# Mutating a nanobody against a BrnT family toxin

The target was a BrnT family toxin from Gammaproteobacteria.

Target sequence: MDVLFEGFNWDAGNTDKCRSHGVSIREIESALVSNTLVVIPDTKHSKDEGRYFAVCRTAQGRDLFVGFTFRMIAGKKLLRPVTARYMHRKEVKRYEQTQTKI

Starting nanobody, the first baseline: QVQLQESGGGLVQAGGSLRLTCALSERISSFQVLGWFRQPPGKEREFVASLVKIDDSTHYTDSVKGRFTISRDNAENTLYLQMNSLKTEDTAVYYCAATRNLFARSESDYAYWGQGTQVTVSS

The two are predicted to dock like this:
């Protein structure tokens, strides 16, 4: 069985950025491995190929908006978080409505 | 509640074809991995095929490569398994499954399951 991601890619750079809004690495990782809605920004002006956004929730029920990209390291595809913040309930409901309801 | 419902199973002669259909109660595009599993008589449930949403890649167990095709139709909100050149060894209950886990690696990572549809291949 194939997987999309085999793990996370962290270094000092993205760790500092992701924690700047008060979200811990543990929260980000736990949220991304469960119930994740992925949103790809539709912008003709974007120059960062492969940038994605996740709407997800920690085990404690905190909602996160996580920006991420991919890294290929030693033949493994890794998820690299680049930004993270908590979300307000109204924002989460908007994504749920548009992304899951028929 | 997410609900998955398989259809299209039945009795078919070896060498024949069937198309299985899985209807989802939420947008199919909201799931990160969609899959088909099967349980042959007297055996454990096993992986058949998967479709990864983010890059549209597909993956198959070796015994079905070249014969089975997993696909989806976002407008119909439906997952498919096209099964060609069927063999008696393909006889099983077939299940569709889905997950929002970006790191899904095994059957246990799929959160949502259908009830299954029987496929019987006669010689």
């Amino acid at each position: 069985m194939d997987v999309l991601f085999e793990g996370f890619n962290w270094d000092a750079g993205n760790t500092d950025k992701c924690r700047s809004h008060g979200v811990s690495i543990r929260e980000i990782e736990s949220a991304l491995v469960s119930n994740t809605l992925v949103v790809i920004p539709d912008t003709k002006h974007s120059k960062d190929e492969g940038r994605y956004f996740a709407v997800c929730r920690t085990a404690q029920g905190r909602d996160l908006f996580v920006g991420f990209t991919f890294r290929m390291i030693a033949g493994k595809k890794l998820l690299r978080p680049v930004t993270a913040r908590y979300m307000h309930r109204k924002e989460v409901k908007r994504y749920e409505q548009t992304q899951t309801k028929i | 509640q997410v609900q998955l419902q398989e259809s299209g199973g039945g009795l078919v002669q070896a060498g024949g074809s069937l198309r299985l259909t899985c209807a989802l109660s939420e947008r199919i595009s909201s799931f990160q991995v969609l899959g088909w599993f099967r349980q042959p008589p007297g055996k454990e449930r096993e992986f058949v095929a998967s479709l990864v949403k983010i890059d549209d890649s597909t993956h198959y167990t070796d015994s079905v490569k070249g014969r089975f095709t997993i696909s989806r139709d976002n407008a119909e909100n439906t997952l498919y398994l096209q099964m060609n050149s069927l063999k008696t060894e393909d006889t099983a209950v077939y299940y569709c499954a889905a997950t929002r886990n970006l790191f899904a690696r095994s059957e246990s990572d799929y959160a949502y399951w259908g009830q299954g549809t029987q496929v019987t291949v006669s010689s």

All structures and binding effects described here were computed, not measured.

## 1. D55N and L102Y

Predicted affinity fell sharply after D55N and L102Y. In CDR2, D55 had formed a salt bridge with target K77, while L102 in CDR3 had rested against target F5, T36 and V38. The variant could not be placed reliably, so the lost charge and the bulkier, more polar tyrosine were only suspects.

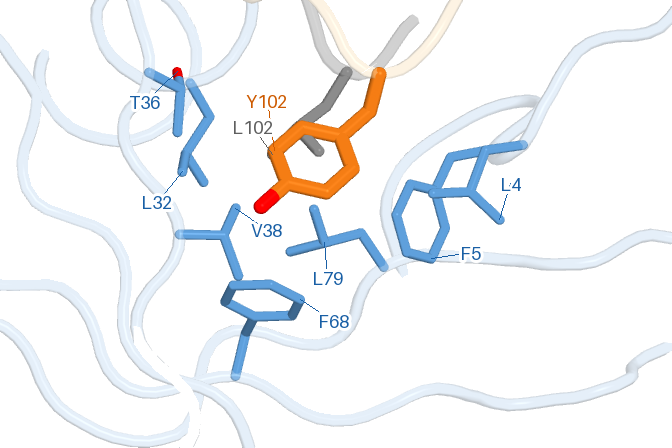
L102Y overlaid on the baseline pose, with the old side chain gray, the new one orange, and target L4, F5, L32, T36, V38, F68 and L79 blue. These views use one predicted model apiece and draw its polar contacts as dashes; the text goes by what most predictions agree on, which may be fewer bonds.

## 2. V52S, L102Y and A104T

The modelled grip of the V52S, L102Y and A104T variant loosened greatly. V52 in CDR2 had given target L4 a hydrophobic partner, whereas A104 in CDR3 had only grazed target V3. Again no dependable pose emerged, casting suspicion on the shared L102Y.

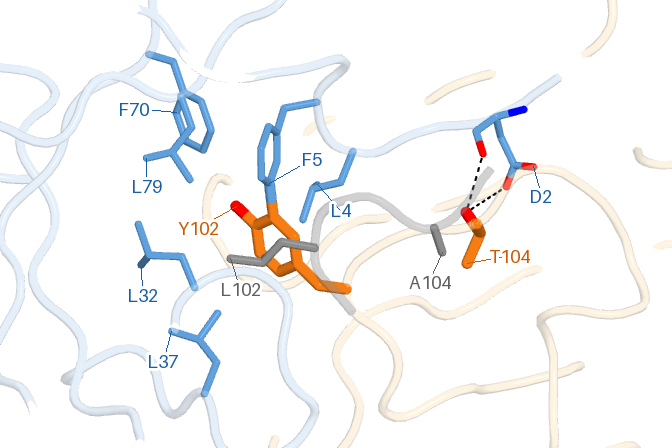
L102Y and A104T near target D2, L4, F5, L32, L37, F70 and L79.

## 3. S106F and Y110K

Following S106F and Y110K in CDR3, the nanobody was predicted to bind far less tightly. Its Y110 had lain against target M1, but lysine found no lasting partner, and the new phenylalanine merely brushed target D2. The pose shifted, costing CDR1 contacts with target Q99 and T100. The tyrosine ring may have helped hold the binder's orientation.

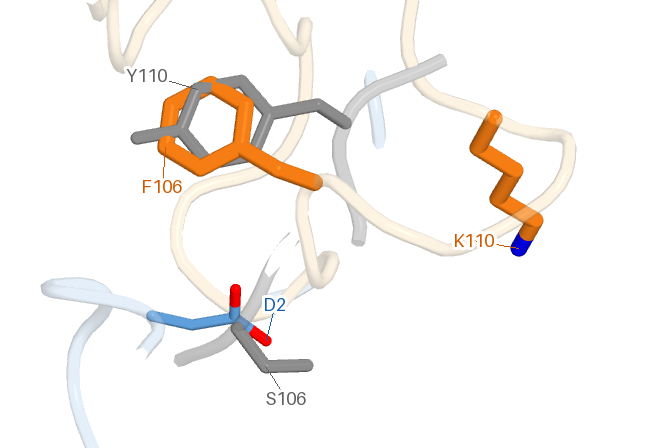
S106F and Y110K near target D2, with the baseline overlaid on the new pose.

## 4. R27K, V52L and R100T

Together, R27K, V52L and R100T were a large predicted setback. In CDR1, R27 had spanned target Q99 through I102, whereas lysine reached only I102. In a shifted pose, binder L52 met target F5 instead of L4. The CDR3 threonine kept a backbone hydrogen bond with target T36 but lost arginine's packing along target N35 to L37, perhaps for lack of reach.

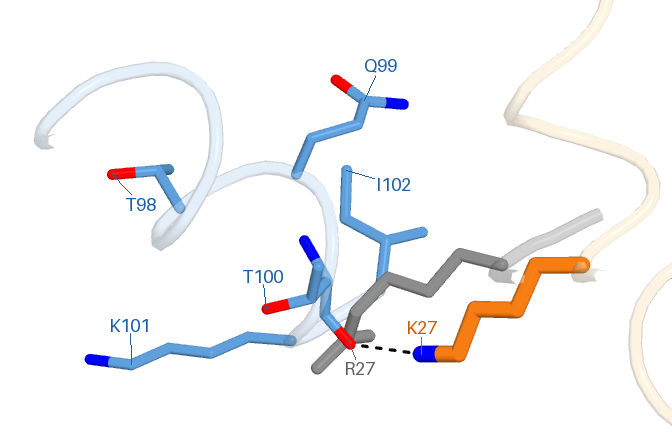
R27K beside target T98 through I102.

## 5. S30Y, R105M and Y110F

Computed binding was much reduced after S30Y, R105M and Y110F. Binder S30 in CDR1 had touched target T100, while R105 and Y110 in CDR3 had met target V3 and M1. Tyrosine may have been too large for serine's place, but without a trustworthy pose the cause stayed unclear.

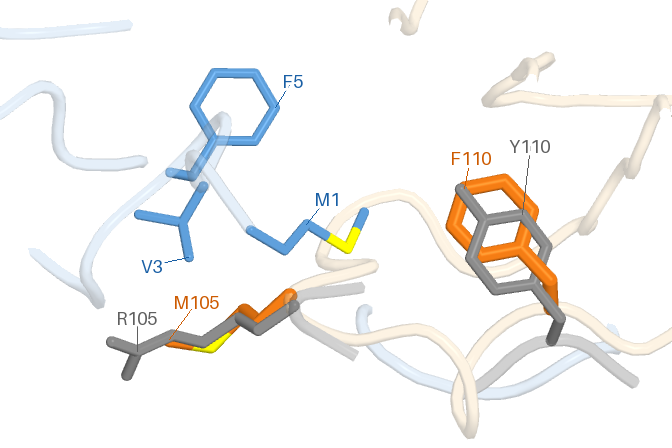
R105M and Y110F near target M1, V3 and F5.

## 6. R27N, H59Q and L102F

Expected affinity dropped steeply after R27N, H59Q and L102F. The mutations shortened the CDR1 side chain along the target's C-terminal tail, replaced the CDR2 histidine against target D2, and put a ring where leucine had met target F5. No reliable complex was available to separate these effects.

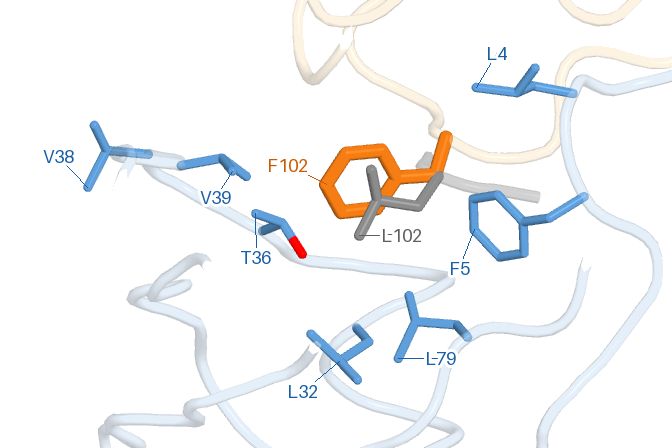
L102F among target L4, F5, L32, T36, V38, V39 and L79.

## 7. E26F and R27L

The predicted grip of the E26F and R27L variant tightened, and it became the baseline. In CDR1, glutamate had contacted target T100, and phenylalanine reached K101 as well. Leucine gave up target Q99 and a hydrogen bond to K101, but kept the backbone hydrogen bond with target T100 and the packing along T100 to I102. Nonpolar side chains plausibly suited the tail's hydrocarbon portions, though neither mutation was tested alone.

Elsewhere, binder T99 gained a hydrogen bond to target N35, and binder Q32 switched its hydrogen bond from the backbone of target T36 to that of L37.

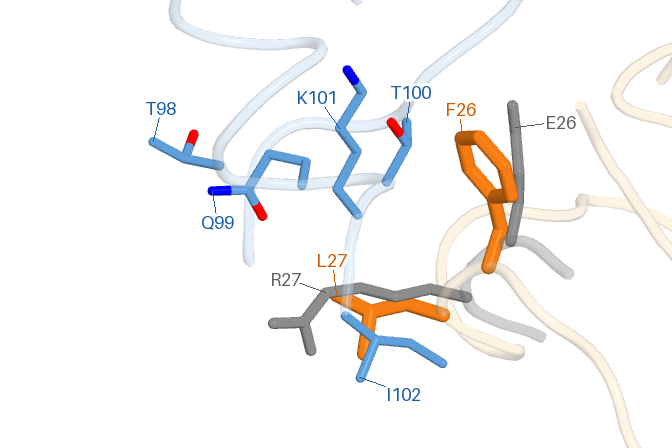
E26F and R27L beside target T98 through I102.

## 8. F26L, N101I and L102F

Following F26L, N101I and L102F, the nanobody was expected to bind much less tightly than the new baseline. In CDR3, N101 had hydrogen-bonded to the backbone of target V33, which an isoleucine side chain cannot do. Binder L102 had sat against target F5 and L37, and its replacement again coincided with an unresolved pose.

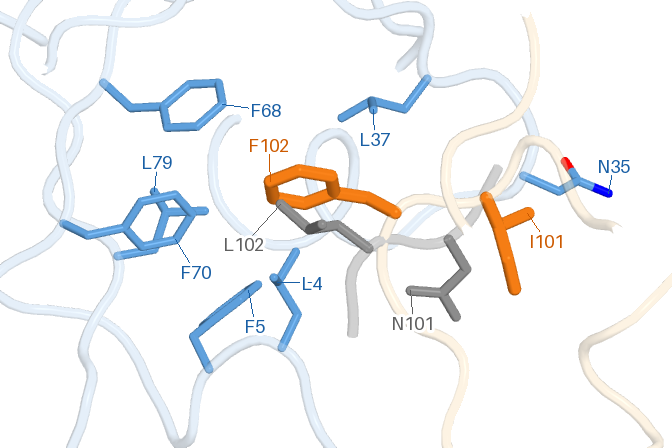
N101I and L102F near target L4, F5, N35, L37, F68, F70 and L79.

## 9. A104P, R105K and S106T

The CDR3 mutations A104P, R105K and S106T were a major computed setback. Binder R105 had packed against target V3, but all three new residues only skimmed the target's N-terminus. Binder L102 also lost target F5, suggesting that proline's rigidity or the loss of arginine had disturbed the loop.

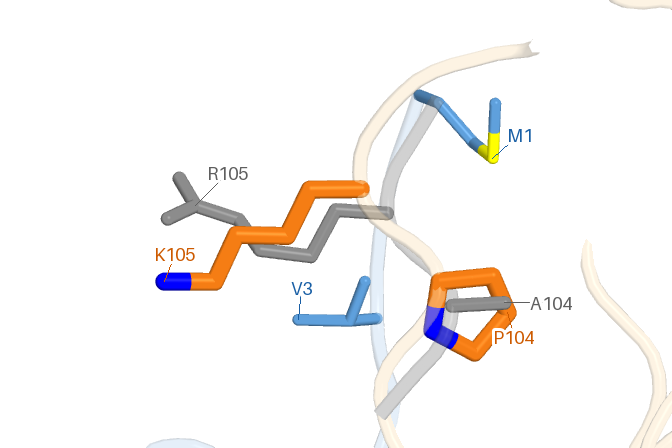
A104P and R105K near target M1 and V3.

## 10. N101M and F103L

Modelled binding weakened greatly after N101M and F103L in CDR3. Methionine lay along target V33 to N35 but lacked asparagine's hydrogen bond. Phenylalanine had reached target F5, G7, F8, V33 and L79, whereas leucine settled against target V3 to F5. The new nonpolar contacts apparently did not make up for those lost.

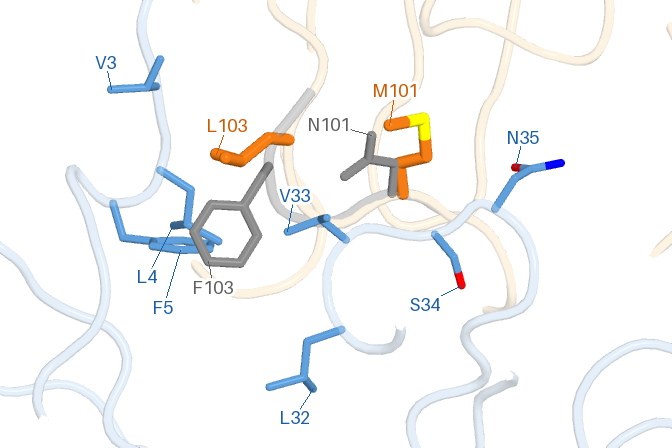
N101M and F103L near target V3 to F5 and L32 to N35.

## 11. F26L and N101R

Predicted affinity was far lower after F26L and N101R. The smaller leucine kept target T100 but lost K101. Arginine hardly reached target V33 and S34, and the hydrogen bond to V33 disappeared. This was further, indirect evidence that a short amide suited binder position 101.

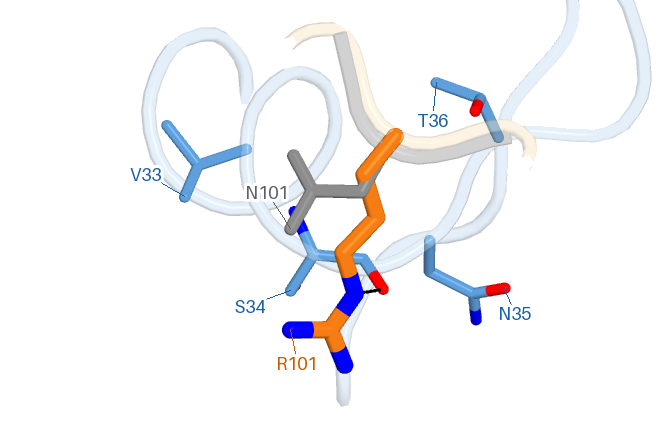
N101R beside target V33, S34, N35 and T36.

## 12. S57W and R105E

The computed grip of the S57W and R105E variant loosened drastically. S57 in CDR2 had only grazed target L4, and binder R105 had leaned on target V3. Tryptophan might have crowded the interface, or glutamate repelled target D2, but no credible pose supported either explanation.

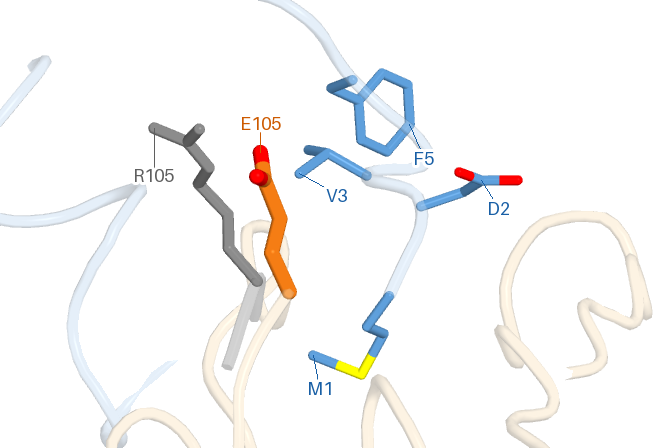
R105E overlaid on the baseline pose, near target M1, D2, V3 and F5.

## 13. F26E, L27R and K53W

Following F26E, L27R and K53W, the nanobody was predicted to bind less tightly. The first two mutations restored the starting CDR1 and its tail contacts, and the hydrogen bond from binder T99 to target N35 vanished. In CDR2, lysine had brushed target V39, while tryptophan packed against target I40. That new contact apparently did not offset the reversions.

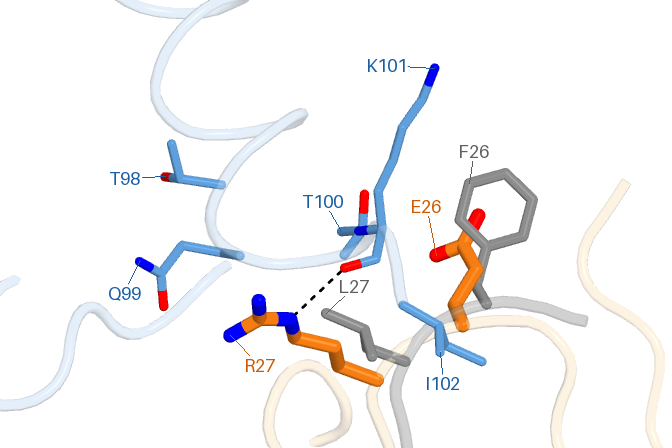
F26E and L27R beside target T98 through I102.

## 14. L102I and Y110W

L102I with Y110W was a severe predicted setback. Binder L102 had contacted target F5 and L37, and binder Y110 had met target M1. Both mutations were conservative, yet no convincing pose remained, suggesting that shape mattered at one or both positions.

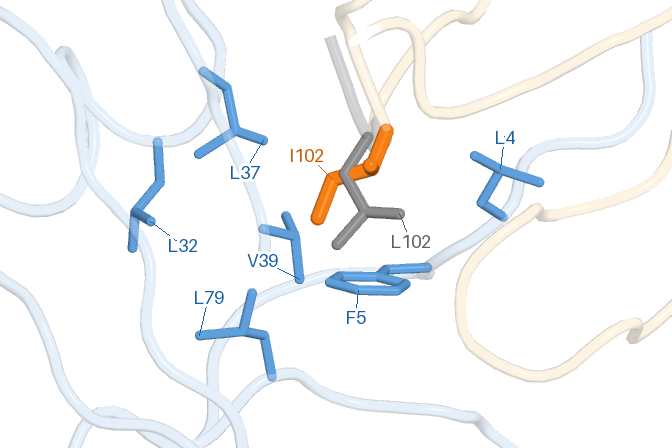
L102I among target L4, F5, L32, L37, V39 and L79.

## 15. D55T and E107P

Expected binding was greatly reduced after D55T and E107P. Binder D55 had packed against target L4 and paired with target K77, whereas threonine made only glancing contacts. E107 in CDR3 had scarcely touched target M1, so any harm from proline more likely came through loop shape. The two effects could not be separated.

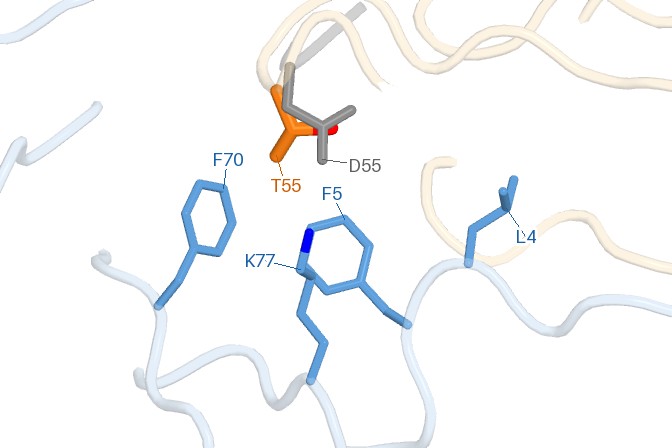
D55T near target L4, F5, F70 and K77.

## 16. I54M, D55G and F103N

Predicted affinity improved after I54M, D55G and F103N, and all three were kept. In CDR2, the flexible methionine retained isoleucine's aromatic partners, target Y52, F68 and F70, and added L4. Glycine gave up the salt bridge with target K77, which was therefore dispensable in this combination.

In CDR3, asparagine left target G7, F8, V33 and L79, packed against V3 and F5, and hydrogen-bonded to the backbone of target L4 and F5. Leucine's side chain could not have made those bonds in variant 10, which may explain part of the difference. Binder H59 also gained a hydrogen bond to target D2. No single mutation could be credited.

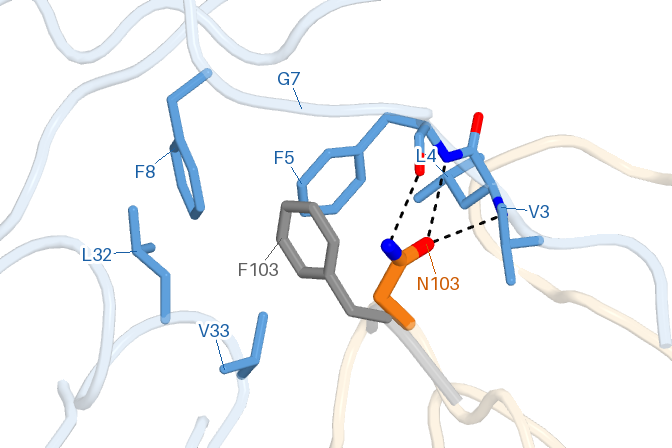
F103N near target V3, L4, F5, G7, F8, L32 and V33.

## What the predictions favored

The best design was variant 16, carrying E26F, R27L, I54M, D55G and F103N.

Final sequence: QVQLQESGGGLVQAGGSLRLTCALSFLISSFQVLGWFRQPPGKEREFVASLVKMGDSTHYTDSVKGRFTISRDNAENTLYLQMNSLKTEDTAVYYCAATRNLNARSESDYAYWGQGTQVTVSS

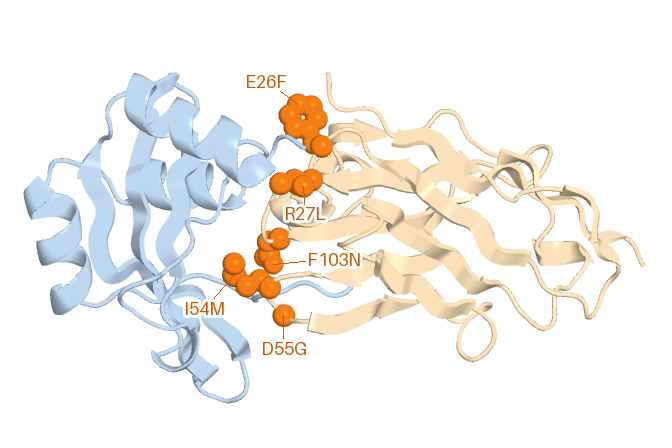
The final complex, with the target pale blue, the binder pale orange and side chains that differ from the start as orange spheres.

The predictions favored nonpolar binder residues F26 and L27 along the target's C-terminal tail, and a flexible hydrophobic M54 against target L4, Y52, F68 and F70. In CDR3, they favored short amides at 101 and 103 to hydrogen-bond with the target backbone, flanking a leucine against target L32, L37 and F68. Binder R100 and R105 remained as long side chains against target N35 and V3, respectively, while framework F37 and F47 covered target M1.

The predictions argued most consistently against replacing binder L102, since every variant that did so lacked a reliable pose. They also disfavored variants that replaced binder N101, R105 or Y110, or put proline into CDR3. Because mutations always came in groups, each of these preferences remained an inference.